The starting design is a 71-residue minibinder that lays two helices against a eukaryotic E2 ubiquitin-conjugating enzyme.

Target: MSTPARRRLMRDFKRLQEDPPTGVSGAPSENNIMLWNAVIFGPVGTPFEDGTFKLVIEFSEEYPNKPPTVRFISKMFHPNVYADGSICLDILQNRWSPTYDVSSILTSIQSLLDEPNPNSPANSQAAQLYQENKREYEKRVSAIVEQSWVDS

Starting design: PVTERMIIRVLKLLEKYLRRIIEIIENAGDMDEEEFEEKISKQADNFKVMALALESLLRQLKEEERKKKKQ

Modelled complex:
Amino acid sequence: MSTPARRRLMRDFKRLQEDPPTGVSGAPSENNIMLWNAVIFGPVGTPFEDGTFKLVIEFSEEYPNKPPTVRFISKMFHPNVYADGSICLDILQNRWSPTYDVSSILTSIQSLLDEPNPNSPANSQAAQLYQENKREYEKRVSAIVEQSWVDS
Amino acid sequence: PVTERMIIRVLKLLEKYLRRIIEIIENAGDMDEEEFEEKISKQADNFKVMALALESLLRQLKEEERKKKKQ
């Protein structure tokens, strides 16, 4: 049975296939269209460059009226990413709009890697280093970039 | 811009997922049907999303080369 959420997700996947944004990829799992795997490449010219970060996206039947849940599976070190991989990003919470789709969600998360929001820390160590010791911040980020190449 | 490093890393990840799939199939006799299907499905999902990422990178690389020739 096709539901409105499932029909919308098929359109989101078609858009990703036809007009993929640079450095992001996403697809439904084979067994569940409501569960997606995604990849975000760290933007060139940022500390995350060359990082190959895996995410999981879980949708409800209320999508797109409610946001999906998005988590990094890859180990992450970023001011706005919690230890469990969940993401502190307004469009995934109080600023969600039904007009956002999987493509815009992934590109927004990719942009967050380069533009941390210091006023919404989910990782206090990362937030502190980002503001007070960029050298050490970049060293810690470099470590998780290398980890992204080994196991996802 | 798309770099050779990005493409090579994606190719290495694809190779890793493929090797895991082969290993799961070779060890199928040690698993029940549910465990086998779960392990295969996980690696197939990994391969699928990474293969789509590769296709996107190669398409963008071709487009970047086309624009460079027009200059």

The binder's second helix crosses the target's strands, with Val49 against target Ser25, Gly26 and Asn37 to Val39, and Met50 against target Val39 and Thr52. Its first helix reaches target Phe41, Thr52 and Trp149, and binder Arg5 and Lys48 form salt bridges. All structures and binding outcomes here are computed, not measured.

## Variant 1: L13M

In simulations of the complex, the L13M variant is predicted to bind about as favorably as the starting design. Methionine rests against target Thr52 just as leucine does, so the longer, more flexible side chain appears to add nothing. The binder keeps Leu13.

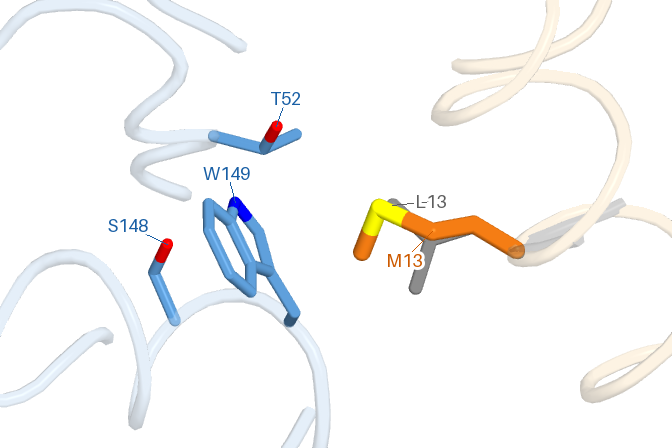
L13M beside target Thr52, Ser148 and Trp149, with the old side chain gray, the new one orange and target residues blue. The close-ups each come from a single predicted structure, whose polar contacts are dashed; the description keeps to bonds found in a majority of the models.

## Variant 2: R20A, V49A, R59I

The modelled interface after R20A, V49A and R59I is less stable. Binder Val49 fits against a broad patch of target strands, of which alanine reaches only Asn37. Ile59 loses arginine's hydrogen bond to the target Gln17 backbone, while binder position 20 has no lasting contact either way. The lost valine packing is a plausible cause, though not isolated, and the mutations are dropped.

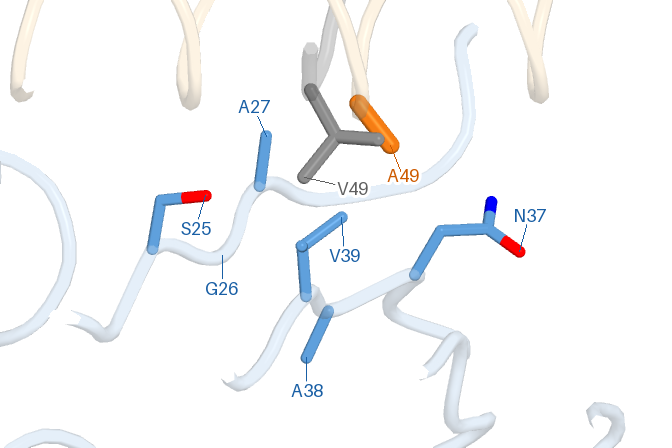
V49A with target Ser25 to Ala27 and Asn37 to Val39.

## Variant 3: A51V, Q60H, K69A

The predicted effect of A51V, Q60H and K69A is that binding gets neither stronger nor weaker. Binder positions 51 and 69 stay clear of the target. His60 only grazes target Thr22, where glutamine makes a hydrogen bond, suggesting that this bond matters little. The starting design stands.

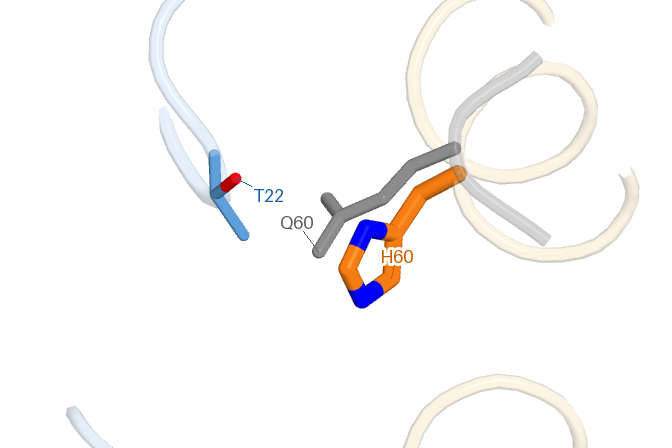
Q60H beside target Thr22.

## Variant 4: L52Y, A53I, R59K

Against the starting design, the L52Y, A53I and R59K variant loses on predicted affinity. Binder Tyr52 keeps target Phe13 and adds Ala27, but Ile53 trades target Phe41 for packing with Ser25 and Val39, and Lys59 loses contact. Hydrogen bonds involving binder Lys48 and Val49 also vanish, so the added bulk may unseat the helix. None is kept.

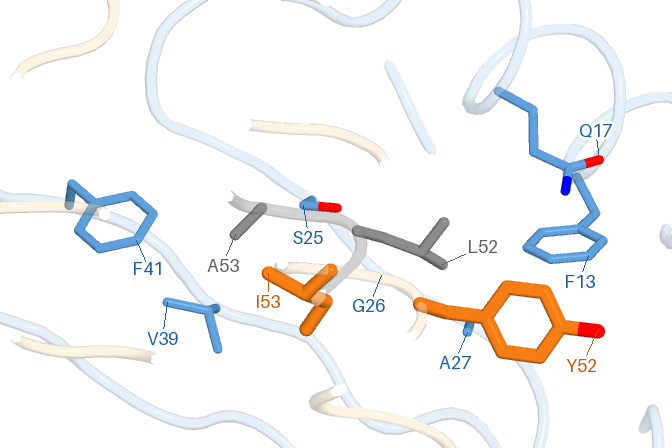
L52Y and A53I with target Phe13, Ser25, Ala27, Val39 and Phe41.

## Variant 5: R9E, D45N, M50V

Introduced together, R9E, D45N and M50V are a large setback for predicted binding. The variant cannot be placed reliably on the target, so its contacts are unknown. It alters the binder residues that meet target Trp149 (Arg9), Ser29 and Glu30 (Asp45), and Val39 and Thr52 (Met50). No single mutation can be blamed, and all are discarded.

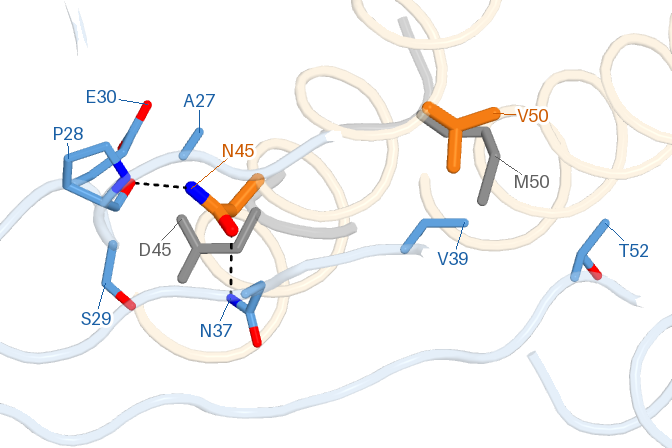
D45N and M50V with target Ser29, Glu30, Val39 and Thr52.

## Variant 6: S56N

S56N in the binder strengthens predicted binding. Asparagine keeps serine's contact with target Pro20, and its longer amide side chain adds a hydrogen bond to target Ser25. Binder Val49 lets go of that serine, but binder Asp45 gains a hydrogen bond to target Ser29, and binder Tyr17 and Met50 engage target Lys54. The benefit may therefore come partly from a resettling of the interface. This becomes the best design so far.

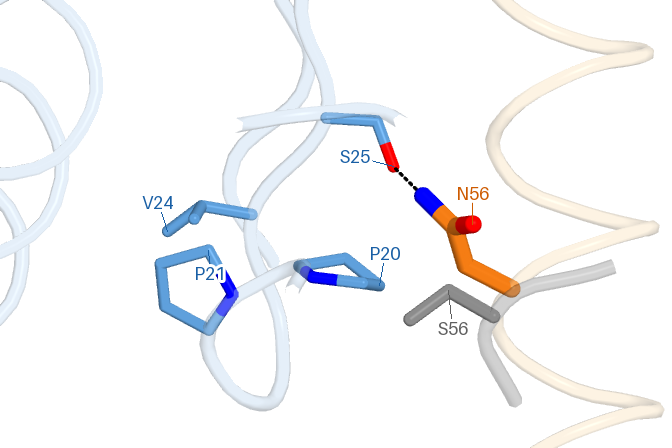
S56N with target Pro20, Pro21, Val24 and Ser25.

## Variant 7: R9Y, M50E, L52V

In simulations, the R9Y, M50E and L52V variant is predicted to bind far less favorably than the best design so far. Binder Tyr9 still meets target Trp149 but cannot keep arginine's salt bridge, seen in the S56N design, to target Asp50. Glu50 in the binder only skims target Val39, Thr52 and Lys54, and Val52 has little contact. A charge in place of methionine's nonpolar packing is probably costly, even near a lysine. The set is dropped.

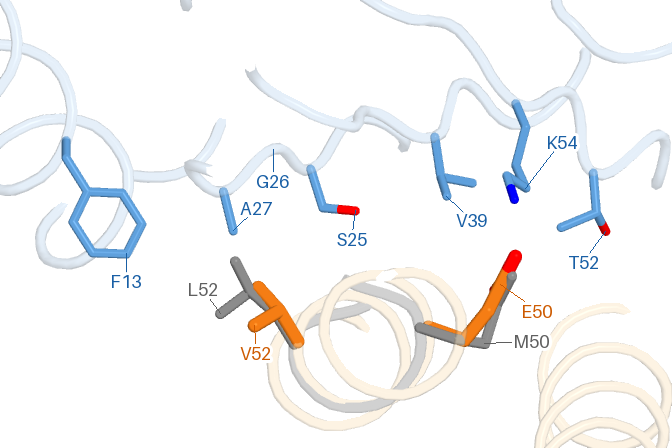
M50E and L52V with target Phe13, Ser25, Val39, Thr52 and Lys54.

## Variant 8: D45Y, N46Q, R59Y

The modelled interface after D45Y, N46Q and R59Y is much less stable. Binder Tyr45 makes extensive contact with target Ala27 to Ser29 and Asn37, but neighboring Lys48 loses its bonds to target Pro28 and Glu30. Gln46 gives up the hydrogen bond to target Lys54, and Tyr59 the one to target Gln17. The new ring's contacts seem not to repay these polar losses, and nothing carries forward.

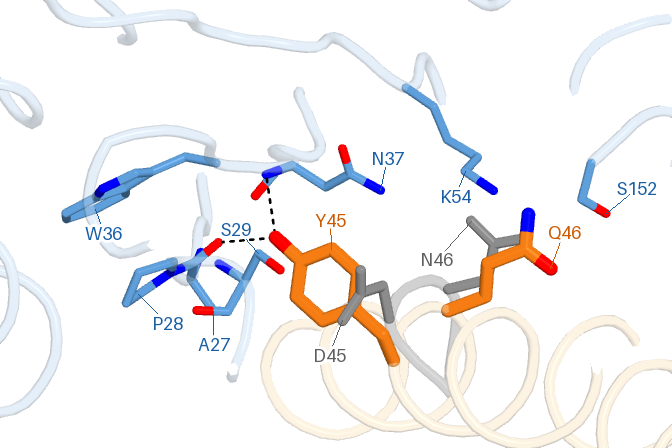
D45Y and N46Q with target Ala27, Pro28, Ser29, Asn37 and Lys54.

## Variant 9: R5K, L13V, Q60R

The expected effect of R5K, L13V and Q60R is that binding gets weaker. Binder Lys5 pairs with target Asp50 but not Glu49, the shorter Val13 hardly reaches target Thr52, and Arg60 gains a hydrogen bond to target Thr22. Binder Met6 also leaves target Phe41, and Tyr17 leaves target Lys54. Looser seating of the first helix may be the cause, and the variant is set aside.

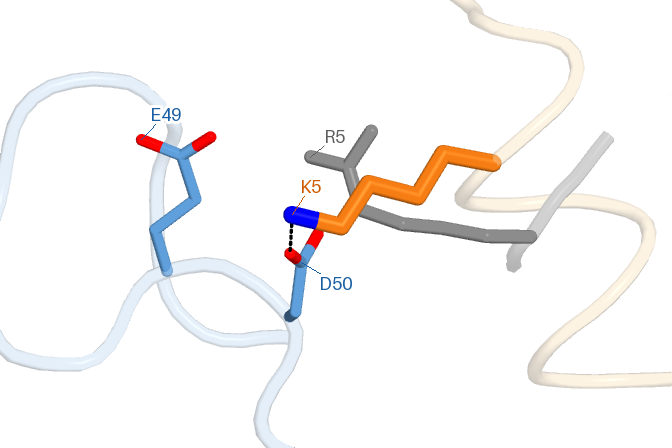
R5K with target Glu49 and Asp50.

## Variant 10: L13F, E33K, M50F

Against the best design so far, the L13F, E33K and M50F variant wins on predicted affinity. Binder Phe13 spans target Thr52 and Trp149, where leucine packs only with Thr52. Phe50 covers the same target Val39, Thr52 and Lys54 as methionine, and Lys33 makes no lasting contact. The broad rings plausibly fill this surface better, though their shares cannot be separated. All three mutations join S56N.

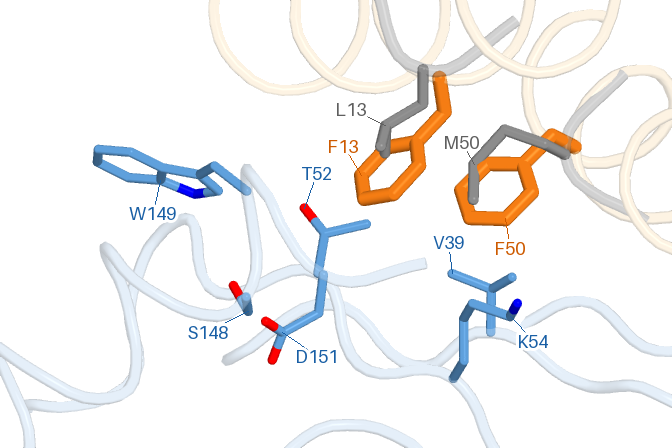
M50F and L13F with target Val39, Thr52, Lys54 and Trp149.

## Variant 11: F13L, Y17M, S41R

Introduced into this binder, F13L, Y17M and S41R are a setback for predicted binding. Binder Leu13 still touches target Thr52 and Trp149, but Met17 cannot make tyrosine's hydrogen bond to target Lys54. Arg41 bonds to target Ser29, whereas serine bonds to Asn31. With other changes present, this is no clean test of phenylalanine against leucine. None is retained.

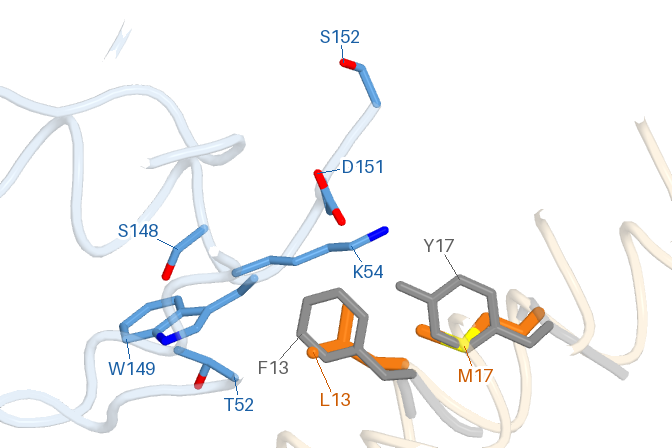
F13L and Y17M with target Thr52, Lys54 and Trp149.

## Variant 12: Q60H

Q60H on its own leaves predicted binding about as it is. Binder Gln60 now bonds to the target Pro20 backbone, while histidine merely brushes target Thr22. As in variant 3, a hydrogen bond at this edge seems dispensable. Gln60 stays.

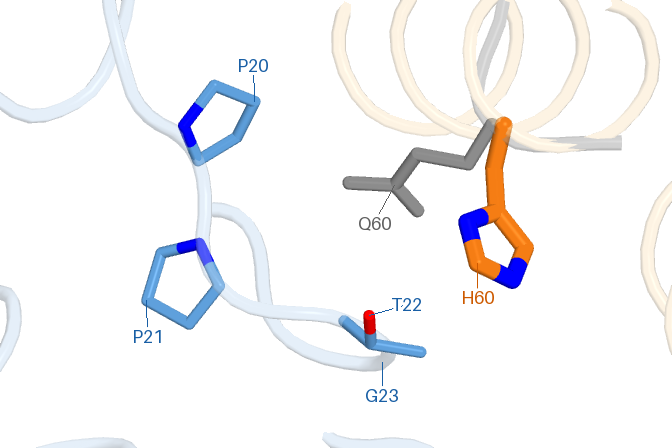
Q60H beside the target loop from Pro20 to Gly23.

## Variant 13: R5K, M6F, R59W

In simulations, the R5K, M6F and R59W variant is predicted to bind less favorably than the best design so far. Binder Lys5 loses the salt bridges to target Glu49 and Asp50, and Trp59 loses an already faint contact. Phe6 meets target Phe41 as methionine does, but binder Leu57 comes off that ring, perhaps through crowding. The cause is not isolated, and the mutations are dropped.

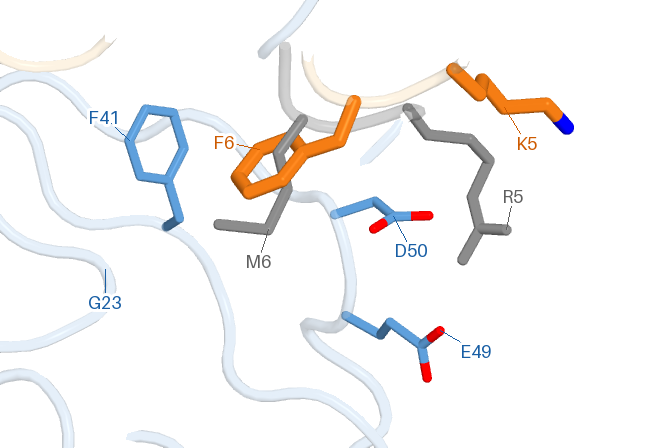
R5K and M6F with target Phe41, Glu49 and Asp50.

## Variant 14: R20Q, D45S, K48E

The modelled interface after R20Q, D45S and K48E is less stable. Binder Ser45 keeps most of aspartate's contacts, apart from the hydrogen bond to target Ser29, and Gln20 loses only a glancing touch. Glu48 gives up lysine's contacts with target Ala27 and Pro28 and puts a negative charge beside target Glu30. Turning that salt bridge into a repulsion is the likeliest explanation. The set is discarded.

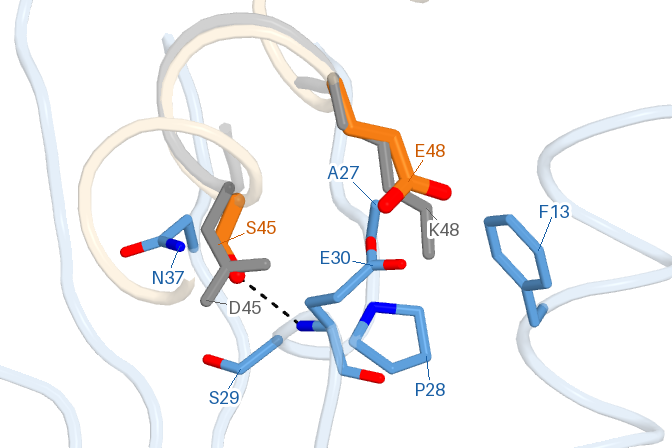
D45S and K48E with target Ala27, Pro28, Ser29 and Glu30.

## Variant 15: R5L

The predicted effect of R5L is that binding gets neither stronger nor weaker. Leucine abandons the salt bridges to target Glu49 and Asp50, so these appear to contribute little, perhaps because water competes for the charges. This also suggests that the losses in variants 9 and 13 arise from the mutations accompanying R5K. Binder Arg5 remains.

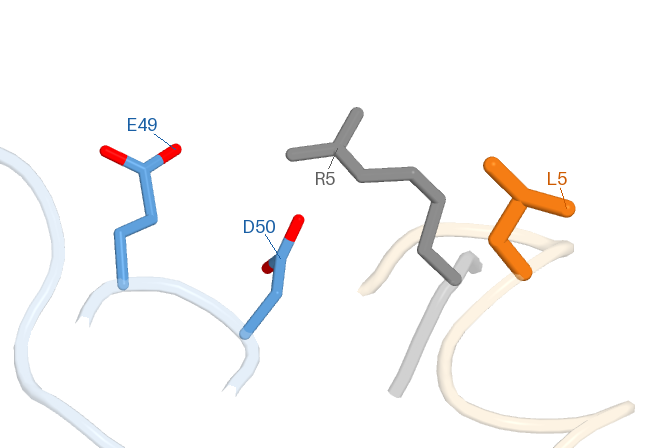
R5L with target Glu49 and Asp50.

## Variant 16: Y17Q

Against the best design so far, the Y17Q variant loses on predicted affinity. Binder Tyr17 makes a hydrogen bond to target Lys54, whereas glutamine only grazes target Ser152. Both glutamine and the methionine of variant 11 miss the lysine, suggesting that tyrosine's rigid reach and hydroxyl group matter together. Tyr17 is kept.

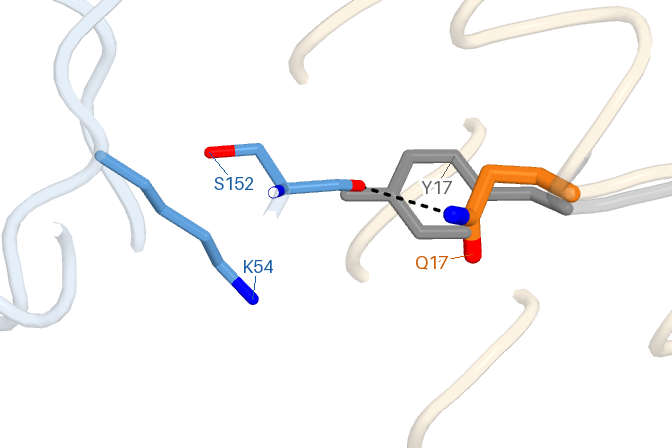
Y17Q with target Lys54 and Ser152.

## The final design and its target

The best design overall is variant 10, carrying L13F, E33K, M50F and S56N, and it is predicted to bind far better than the start.

Final design: PVTERMIIRVLKFLEKYLRRIIEIIENAGDMDKEEFEEKISKQADNFKVFALALENLLRQLKEEERKKKKQ

Its interface is modelled with confidence. Binder Asn56 still lies against target Pro20, but its hydrogen bond to Ser25 is no longer evident, so that bond may not be the whole reason for its benefit.

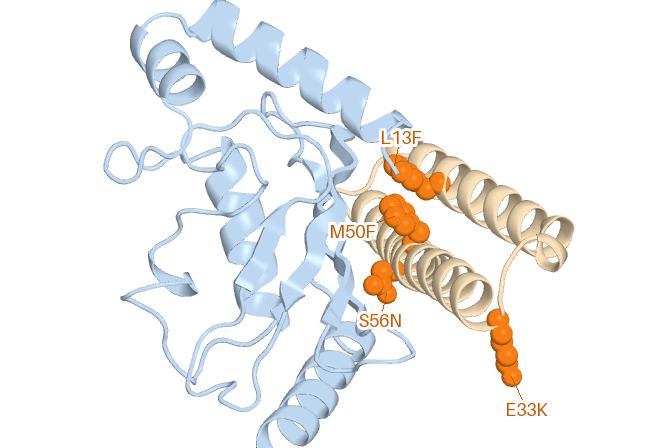
The final complex, with the target pale blue, the binder pale orange and side chains that differ from the start as orange spheres.

The predictions favor nonpolar coverage of the target's strands: valine at binder position 49 against target Gly26 and Asn37 to Val39, and phenylalanines at binder positions 13 and 50, supported as a pair, over target Val39, Thr52, Lys54 and Trp149. Binder Met6, Val10 and Leu57 cover target Phe41.

Around this core they favor well-placed polar groups. Single mutations support binder Tyr17 reaching target Lys54 and binder Asn56 beside target Pro20. Combined mutations point less directly to keeping binder Lys48 near target Glu30, along with Arg9, Asp45 and Asn46. Binder position 5 tolerates leucine and position 60 histidine, despite the bonds lost.

The changes to avoid, all inferred from combined mutations, are shrinking binder residues 13, 49 or 50, placing an acid at 48 or 50, and adding bulk at 45, 52 or 53.